Mutations in a minibinder against a Staphylococcus auricularis N-acetyltransferase

The target was an N-acetyltransferase from Staphylococcus auricularis.

Target sequence: MRRIKAEDNEWIMTIAQLHETQLYEQGFVSEVTSFSTGLRAEMIYRRLYYEDDLIEAVFDHDQLAGVVWGHYDDQNQTVLIEFLYVEPEYRHQHIGTQLKQNLEQWAKEQGASAITSTVKVHNTEMVRLNQHLGYDIDQYVMRKSLTTDSEPNDKE

Starting binder sequence: SDEFLFEMAKEFLDLLVGVAKGEYTEDEYLEAMRRFLDKFREQGEKNGYSKEELRKIYRQMLKVVEAVEDKAEDEKAKKRFEMIKEIIKEEINA

Here is the predicted structure of the unmutated complex.
């Protein structure tokens, strides 16, 4: 396991692209562009350099196998998990658990009283991992569609 | 080449940070944002981006400002971010 530094420009760009792709695939953003990737990379750099964020990665030789990014919000004494990802071919090898446990240890060292993560309801493996590690569900984000085109067709 | 987009992303973020830190007086932040958007449009057209491609990026800019506004604790900064959103919406609707 290896700590990413603000000087690791190529890894920062790789992680930024990976993060934007995952946000798109999970429905958190509607578009990925070189501009949005550039913003993400610059945000990662500033978080590492000015705010002492933690980014740790697991490598298999020169291939990124998994990554975690944590941000300490000292105003609320809470660590936010900004990103946790394991490449599909490296899953089920405890890499996600190791990354998360390492982040939790770092959170204790920061003096955090809590650690939070946002997980889509369909990501049941991550929900189960979190519950096994002692996380509780804190809130629901509820959504109502305002398009009503399907209602009149149920009698056909 | 997409290299100009990475440079523009840095400039955009610098502008938003400056607004959050109160580094602008009066309406200077509005003029700075208009100049940035003019530069962005000019560079985008020079590099062959269509209006629709630029509009996608303007929508991304808008989402970033919304997130920064939501996290702002200072009501003056919130109002300035609201005005910045209106300027970006003008570009989206142009």
């Amino acid at each position: 396991m290896r700590r990413i530094k603000a000087e690791d420009n190529e890894w920062i760009m790789t992680i930024a692209q990976l993060h934007e792709t995952q946000l798109y695939e999970q429905g958190f953003v509607s578009e990925v562009t070189s501009f949005s990737t550039g913003l993400r990379a610059e945000m990662i750099y500033r978080r590492l350099y000015y705010e002492d964020d933690l980014i740790e990665a697991v490598f298999d030789h020169d291939q990124l196998a998994g990554v975690v990014w944590g941000h300490y919000d000292d105003q609320n004494q809470t660590v936010l998990i900004e990103f946790l990802y394991v490449e599909p071919e490296y899953r089920h090898q405890h890499i996600g658990t190791q990354l998360k446990q390492n982040l939790e240890q770092w959170a204790k060292e920061q003096g955090a009283s809590a650690i939070t993560s946002t997980v889509k309801v369909h990501n049941t493996e991550m929900v189960r991992l979190n519950q096994h590690l002692g996380y509780d569900i804190d809130q629901y984000v509820m959504r109502k569609s305002l398009t009503t085109d399907s209602e009149p067709n149920d009698k056909e | 080449s997409d290299e100009f987009l990475f440079e523009m992303a840095k400039e955009f973020l610098d502008l938003l940070v400056g607004v959050a830190k109160g580094e602008y007086t009066e309406d200077e932040y509005l003029e700075a944002m208009r100049r940035f958007l003019d530069k962005f449009r000019e560079q985008g057209e020079k590099n062959g981006y269509s209006k629709e491609e630029l509009r996608k990026i303007y929508r991304q800019m808008l989402k970033v400002v919304e997130a920064v506004e939501d996290k702002a604790e200072d009501e003056k900064a919130k109002k300035r971010f609201e005005m910045i959103k209106e300027i970006i919406k003008e570009e989206i609707n142009a």

All structures and outcomes described here were predicted by computation, and none was measured.

Step 1. The starting design received Phe40Tyr + Gln60Phe + Glu73Arg. Phe40 had touched target Phe35, Gln60 in helix 3 had hydrogen-bonded to target Thr33 and the Glu31 backbone, and Glu73 had no stable contact. The predicted effect was much weaker binding, and the starting design remained the running best. Tyr40 left the interface, Phe60 lay against target Phe35 and Ser36, and Arg73 hydrogen-bonded to target Gln75. A phenyl ring cannot replace the amide's hydrogen bonds, which may explain part of the loss.

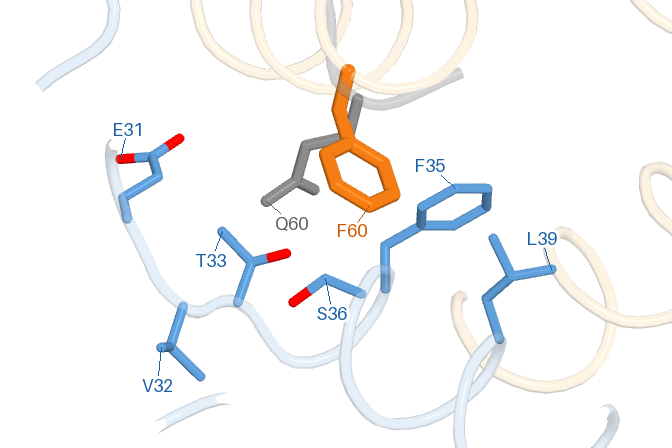
Gln60Phe near target Glu31, Thr33, Phe35 and Ser36, with the old side chain gray, the new one orange and target residues blue. These views use one predicted model apiece and draw its polar contacts as dashes; only those that persist from model to model count as bonds in the text.

Step 2. In Leu13Met + Glu73Arg, the helix 1 leucine had rested against target Glu42 and Arg46, while the loop glutamate had no partner. The pair seemed favorable to predicted binding and was carried forward. The binder's Met13 kept both contacts and added target Leu39, whereas Arg73 only grazed target Gln75. Flexible methionine may have fitted this surface better, although neither mutation was tested alone.

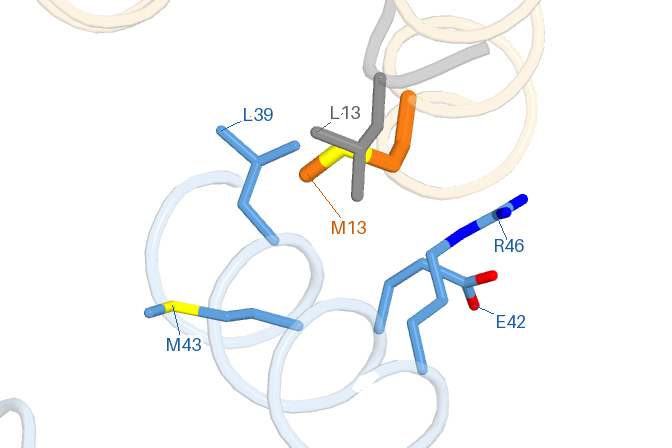
Leu13Met beside target Leu39, Glu42 and Arg46.

Step 3. Phe6Thr + Ile57Leu altered a helix 1 ring that covered target Met13, Ser34, Thr37 and Gly38, and a helix 3 residue touching target Thr33 and Phe35. The variant was predicted to bind far less tightly than the running best and was dropped. Leu57 kept both partners, but Thr6 only brushed target Met13 and Ser34. Small, polar threonine probably covered this patch poorly, though the leucine may have contributed.

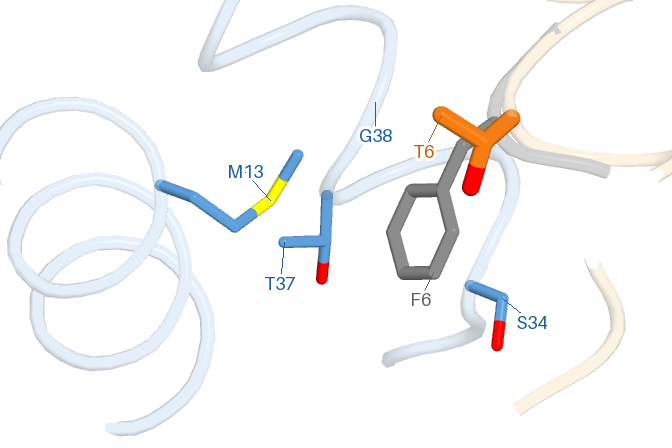
Phe6Thr beside target Met13, Ser34, Thr37 and Gly38.

Step 4. Phe12Ile + Asp14Asn changed two helix 1 residues. Phe12 had touched target Phe35 and Leu39, and Asp14 had formed a salt bridge with target Arg46 while lying near the like-charged Glu42. Modelling suggested essentially unchanged binding, so the running best stood. Ile12 retained target Phe35, and Asn14 hydrogen-bonded to Arg46. Removing the charge gave up both an attraction and a repulsion, which may have cancelled.

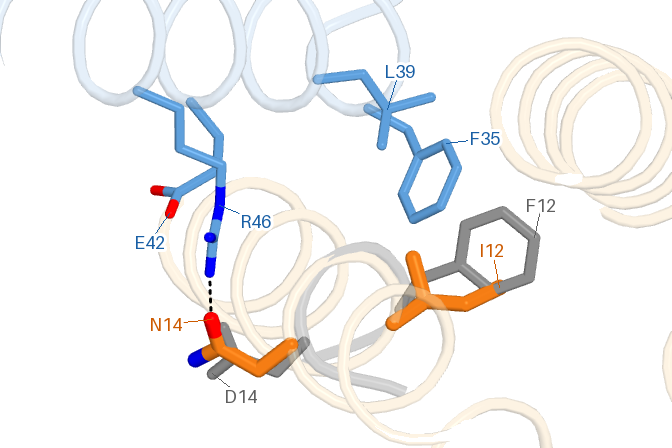
Phe12Ile + Asp14Asn with target Phe35, Leu39, Glu42 and Arg46.

Step 5. Leu54Lys + Lys56Thr + Val68Ala all fell in helix 3, where only Lys56 of the three had touched the target, at Glu31. The likely effect, as modelled, was stronger binding, and all three were carried forward. Thr56 kept that contact and added a hydrogen bond to it, while Lys54 and Ala68 stayed off the target. Elsewhere, binder Val17 reached target Arg46, and contacts from binder Met13 to target Leu39 and binder Phe40 to target Phe35 lapsed. The short hydroxyl side chain plausibly held the glutamate more steadily than a mobile lysine, but indirect effects of the other mutations could not be excluded.

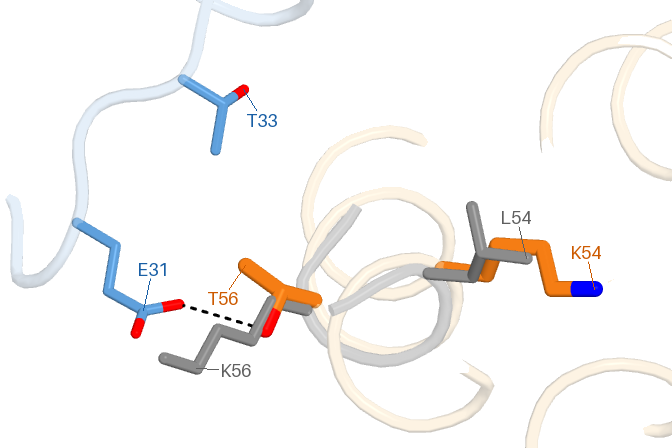
Lys56Thr + Leu54Lys with target Glu31 and Thr33.

Step 6. Met8Arg + Gln60Glu replaced a helix 1 methionine lying against target Phe35 and the glutamine bonded to target Thr33 and the Glu31 backbone. In the running best, the pair appeared highly unfavorable to predicted binding and was not kept. Arg8 still touched target Phe35. Glu60 kept the Thr33 bond and reached target Ser36, but lost the backbone bond. A carboxylate cannot donate a hydrogen to a backbone carbonyl, and its charge may also have been unwelcome near Glu31.

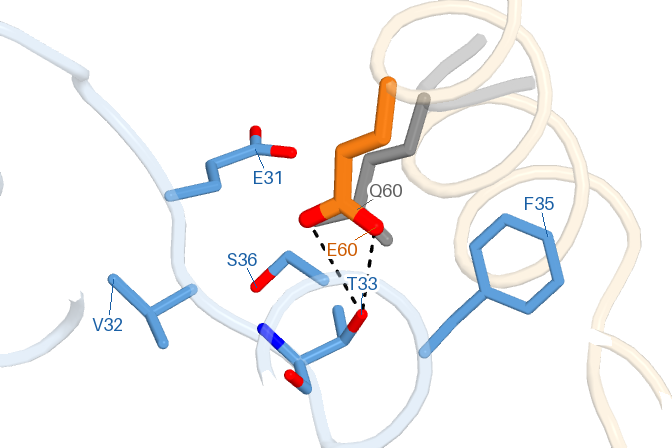
Gln60Glu near target Glu31, Thr33 and Ser36.

Step 7. Asp2Thr + Leu5Phe + Met8Ile reworked the binder's N-terminal end. Asp2 had hydrogen-bonded to target Ser34, Leu5 had touched Ser34 and Phe35, and Met8 had touched Phe35. This variant was expected to bind less tightly than the running best and was set aside. Phe5 and Ile8 kept the same partners, but Thr2 lost the hydrogen bond. That loss was one plausible cause, and binder Lys10 also came near the like-charged target Arg46.

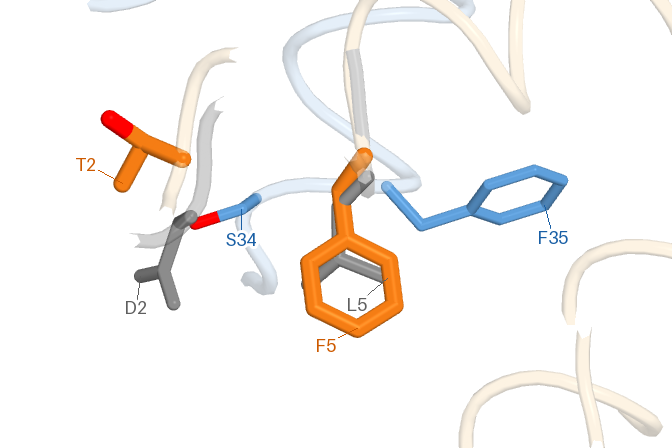
Leu5Phe + Asp2Thr beside target Ser34 and Phe35.

Step 8. Gln60Glu + Ala67Gln again replaced the glutamine bonded to target Glu31 and Thr33, along with a helix 3 alanine that had no target contact. The computation suggested poorer binding, and the running best was retained. Glu60 again lacked the backbone bond, and Gln67 made no stable contact, which pointed toward position 60. The decline was smaller than in step 6, so the accompanying mutations evidently mattered too.

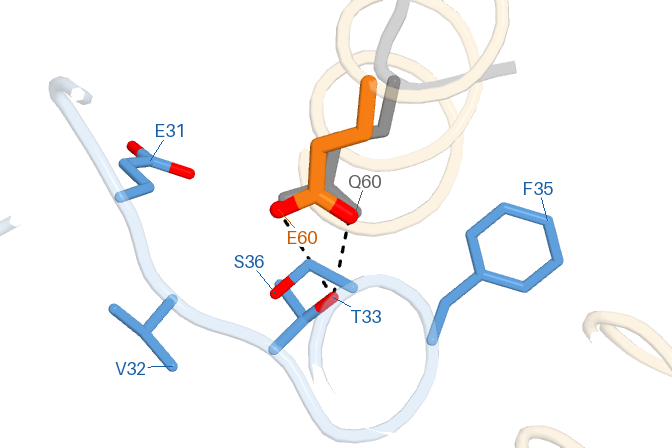
Gln60Glu with target Glu31, Thr33, Phe35 and Ser36.

Step 9. In Leu5Tyr + Gln60Asn + Arg73His, the leucine had touched target Ser34 and Phe35, the glutamine had bonded to Glu31 and Thr33, and the arginine by now hydrogen-bonded to Gln75. Binding was predicted to become much weaker, and the variant was discarded. Tyr5 kept its partners, but His73 lost contact and Asn60 only skimmed target Ser36 and Leu39. Asparagine has the same amide as glutamine but is one carbon shorter, so reach probably mattered as well as chemistry.

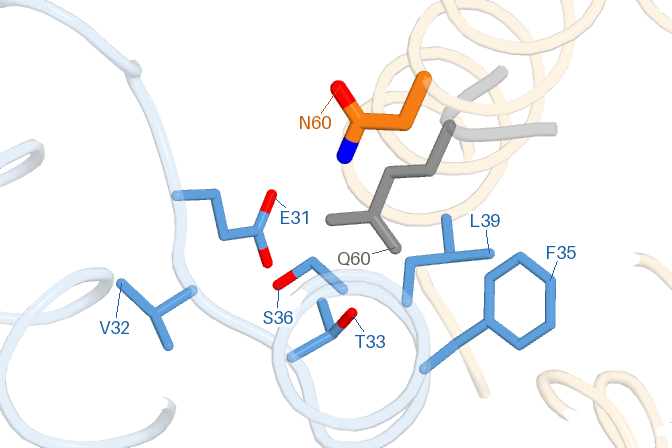
Gln60Asn near target Glu31, Thr33, Ser36 and Leu39.

Step 10. Phe6Leu + Met13Glu changed the ring covering target Met13, Ser34, Thr37 and Gly38, and the binder's own Met13, which touched target Glu42. The combination seemed strongly unfavorable to predicted binding and was rejected. The complex could not be modelled with confidence, so no new contacts could be assigned. A glutamate facing target Glu42 would be expected to repel it, and leucine may have filled the ring's place poorly.

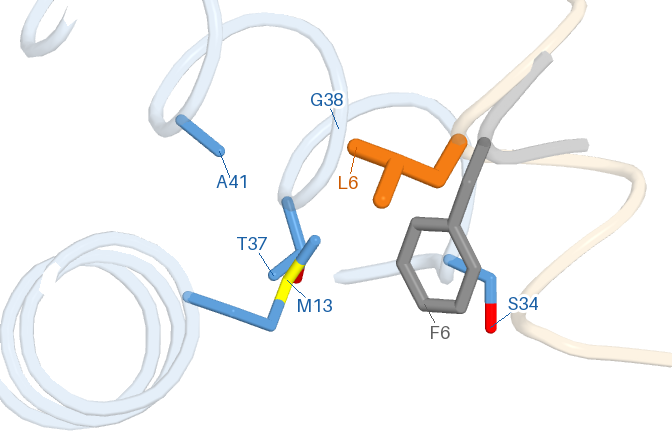
Phe6Leu with target Met13, Ser34, Thr37 and Gly38, the variant laid onto the earlier design's pose.

Step 11. Met8Trp + Val17Ile + Arg73Tyr altered residues contacting target Phe35, Arg46 and Gln75, respectively. According to the prediction, the variant might well bind less tightly than the running best, which was kept. Trp8 and Ile17 retained their partners without gaining others, while Tyr73 made no stable contact. The added bulk apparently did not make up for the lost hydrogen bond to target Gln75.

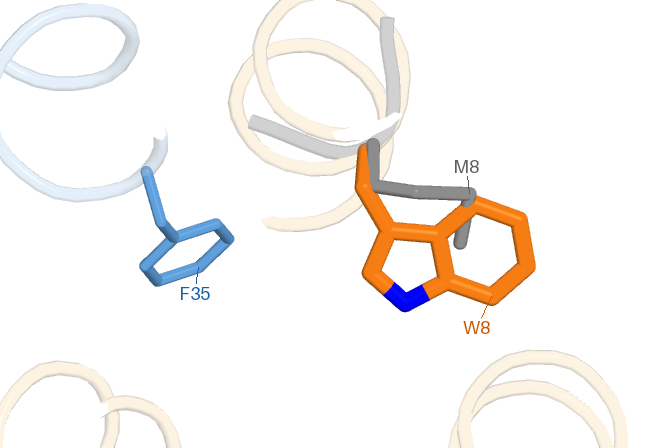
Met8Trp beside target Phe35.

Step 12. Phe6Leu + Leu15Ile + Gln60Glu changed the ring over the patch around target Gly38, a helix 1 leucine off the interface, and the glutamine bonded to target Glu31 and Thr33. Modelling suggested far poorer binding, and nothing was carried forward. Leu6 touched only target Met13, Ile15 stayed off the target, and Glu60 again lost the backbone bond. Disturbing two separate parts of the interface probably compounded the cost.

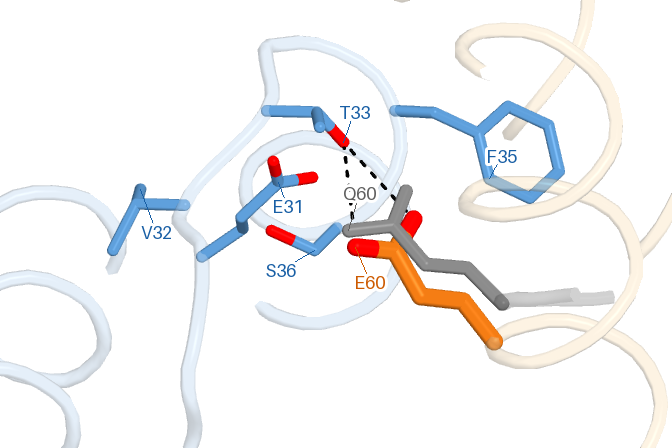
Gln60Glu beside target Glu31, Val32, Thr33 and Ser36.

Step 13. Phe6Lys + Met61Gln + Arg73His replaced the same ring, a helix 3 methionine against target Phe35, and the arginine bonded to target Gln75. The predicted effect was a large weakening of binding, and the running best stood. No reliable binding arrangement emerged. Charged and polar groups at two formerly nonpolar contacts would be costly to bury, a likely but unconfirmed explanation.

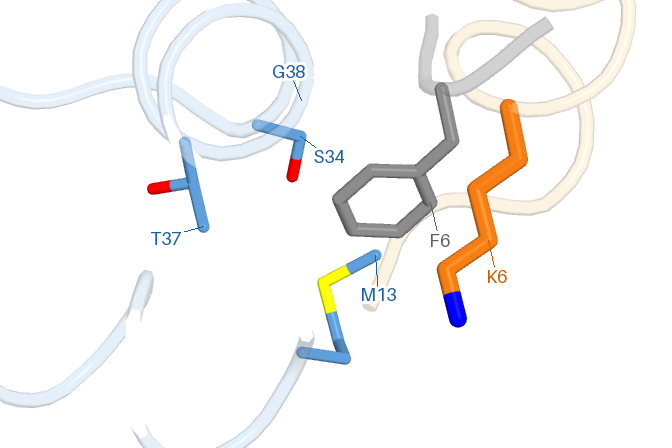
Phe6Lys with target Met13, Ser34, Thr37 and Gly38, the variant superimposed on the earlier design's pose.

Step 14. Phe6Trp + Ala9Val + Val17Leu enlarged three helix 1 residues. Phe6 had covered the patch around target Gly38, Ala9 had sat against Phe35, Gly38 and Leu39, and Val17 had touched Arg46. The set appeared unfavorable to predicted binding and was dropped. Trp6 traded target Ser34 and Thr37 for Ala41, Val9 added Glu42, and Leu17 lost contact. Binder Met8 and Phe12 both left target Phe35, suggesting that the extra bulk had displaced the helix.

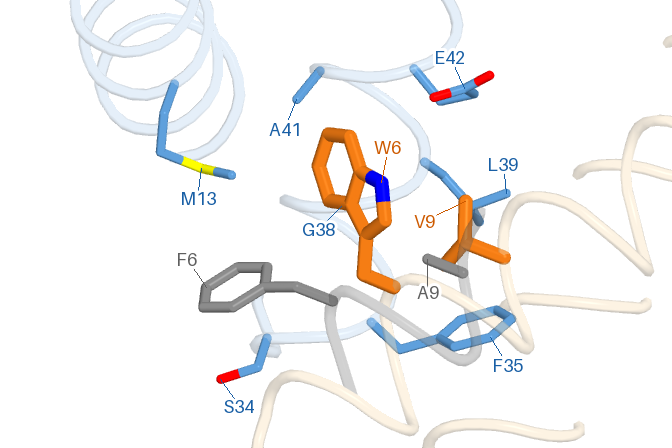
Phe6Trp + Ala9Val with target Met13, Phe35, Gly38, Leu39, Ala41 and Glu42.

Step 15. Thr56Asp + Gln60Ile + Arg73Tyr replaced residues that hydrogen-bonded to the target, the first to Glu31, the second to Thr33 and the Glu31 backbone, and the third to Gln75. The variant was expected to bind much less tightly than the running best and was not adopted. Asp56 and Tyr73 only brushed their former partners, and Ile60 lay against target Phe35. All these hydrogen bonds were gone, and the aspartate was probably repelled by Glu31.

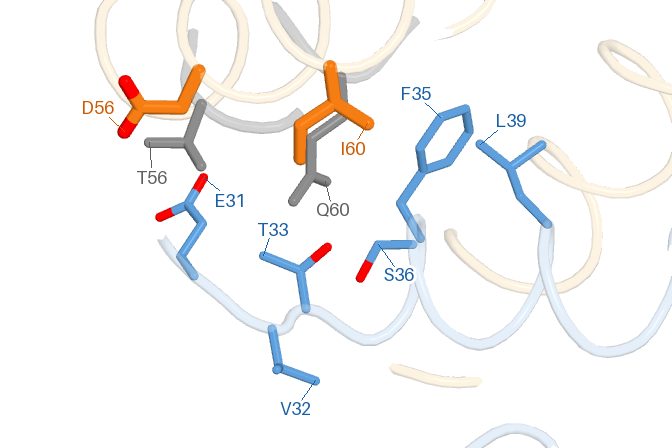
Gln60Ile + Thr56Asp near target Glu31, Thr33 and Phe35.

Step 16. In Asp2Ser + Ala9Ser + Arg73Pro, the aspartate had bonded to target Ser34, the alanine had sat against Phe35, Gly38 and Leu39, and the arginine had bonded to Gln75. The computation pointed to poorer binding, leaving the running best in place. Ser2 and Pro73 lost their hydrogen bonds, while Ser9 kept the same neighbors. Either loss, or a hydroxyl in that nonpolar spot, could have been responsible.

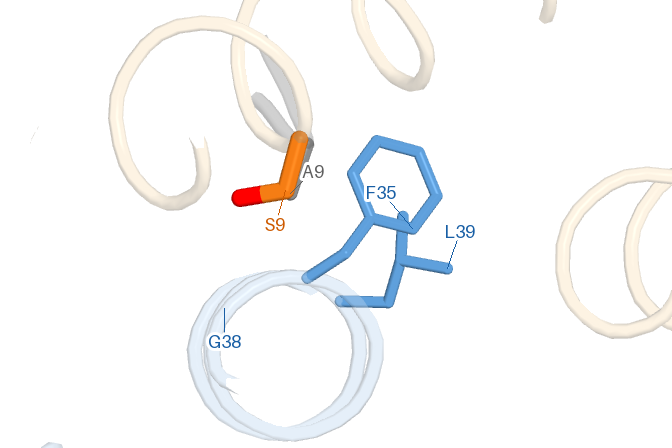
Ala9Ser beside target Phe35, Gly38 and Leu39.

Step 17. Phe6Ile + Asp14Ala replaced the ring covering target Met13, Ser34, Thr37 and Gly38, and the aspartate lying between target Arg46 and Glu42. Predicted binding became neither clearly stronger nor weaker, and the running best was kept. Ile6 touched only target Met13, Ala14 grazed Arg46, and binder Lys10 reached target Glu42. Relief of the repulsion with Glu42 may have offset the losses, but the contacts did not explain why this variant fared better than those with leucine at position 6.

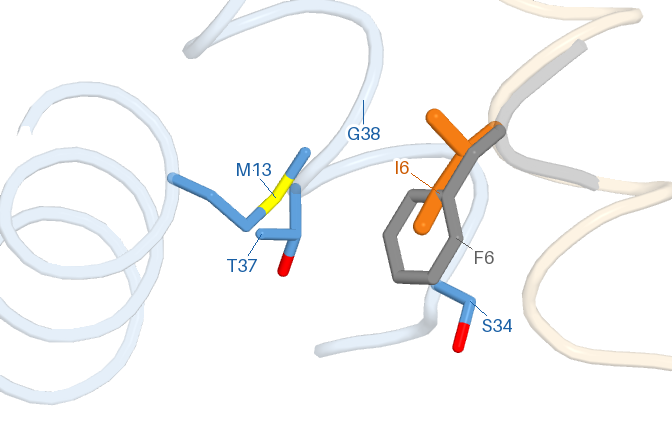
Phe6Ile beside target Met13, Ser34, Thr37 and Gly38.

The best design overall came from step 5 and carried Leu13Met + Leu54Lys + Lys56Thr + Val68Ala + Glu73Arg. It was predicted to bind better than the starting design, with a confidently modelled interface.

Final binder sequence: SDEFLFEMAKEFMDLLVGVAKGEYTEDEYLEAMRRFLDKFREQGEKNGYSKEEKRTIYRQMLKVVEAAEDKARDEKAKKRFEMIKEIIKEEINA

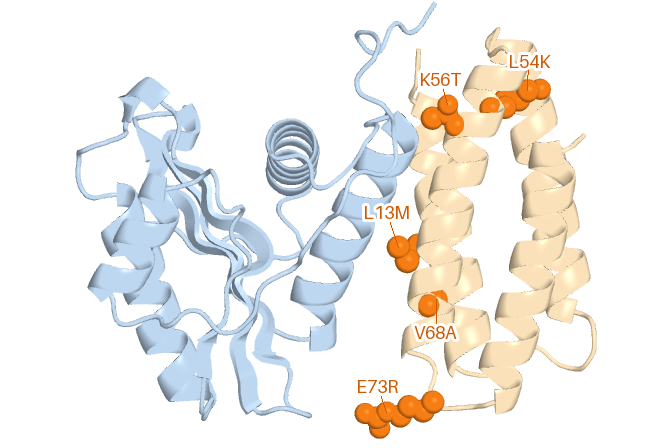
The whole final complex, with the target pale blue, the binder pale orange and side chains that differ from the start as orange spheres.

Because mutations were always combined, the preferences at single positions remained inferences. The predictions favored nonpolar side chains around target Phe35, supplied by binder Leu5, Met8, Ala9, Phe12, Ile57 and Met61, with a small alanine at position 9 against target Gly38 and Leu39. Position 6 favored a hydrophobic residue against target Met13. Phenylalanine covered the most target residues there, and isoleucine was tolerated alongside Asp14Ala, whereas variants with threonine, leucine, lysine or tryptophan all fared worse.

Among polar contacts, the predictions most consistently favored Gln60, whose amide reached both target Thr33 and the Glu31 backbone; every variant replacing it declined. They also favored Thr56 against target Glu31, Asp2 against Ser34, Arg73 against Gln75, and methionine at position 13 beside Glu42. The salt bridge from Asp14 to target Arg46 appeared dispensable. They disfavored acidic residues at binder positions 13, 56 and 60, which faced target glutamates, as well as polar groups at the nonpolar contacts and added bulk along helix 1.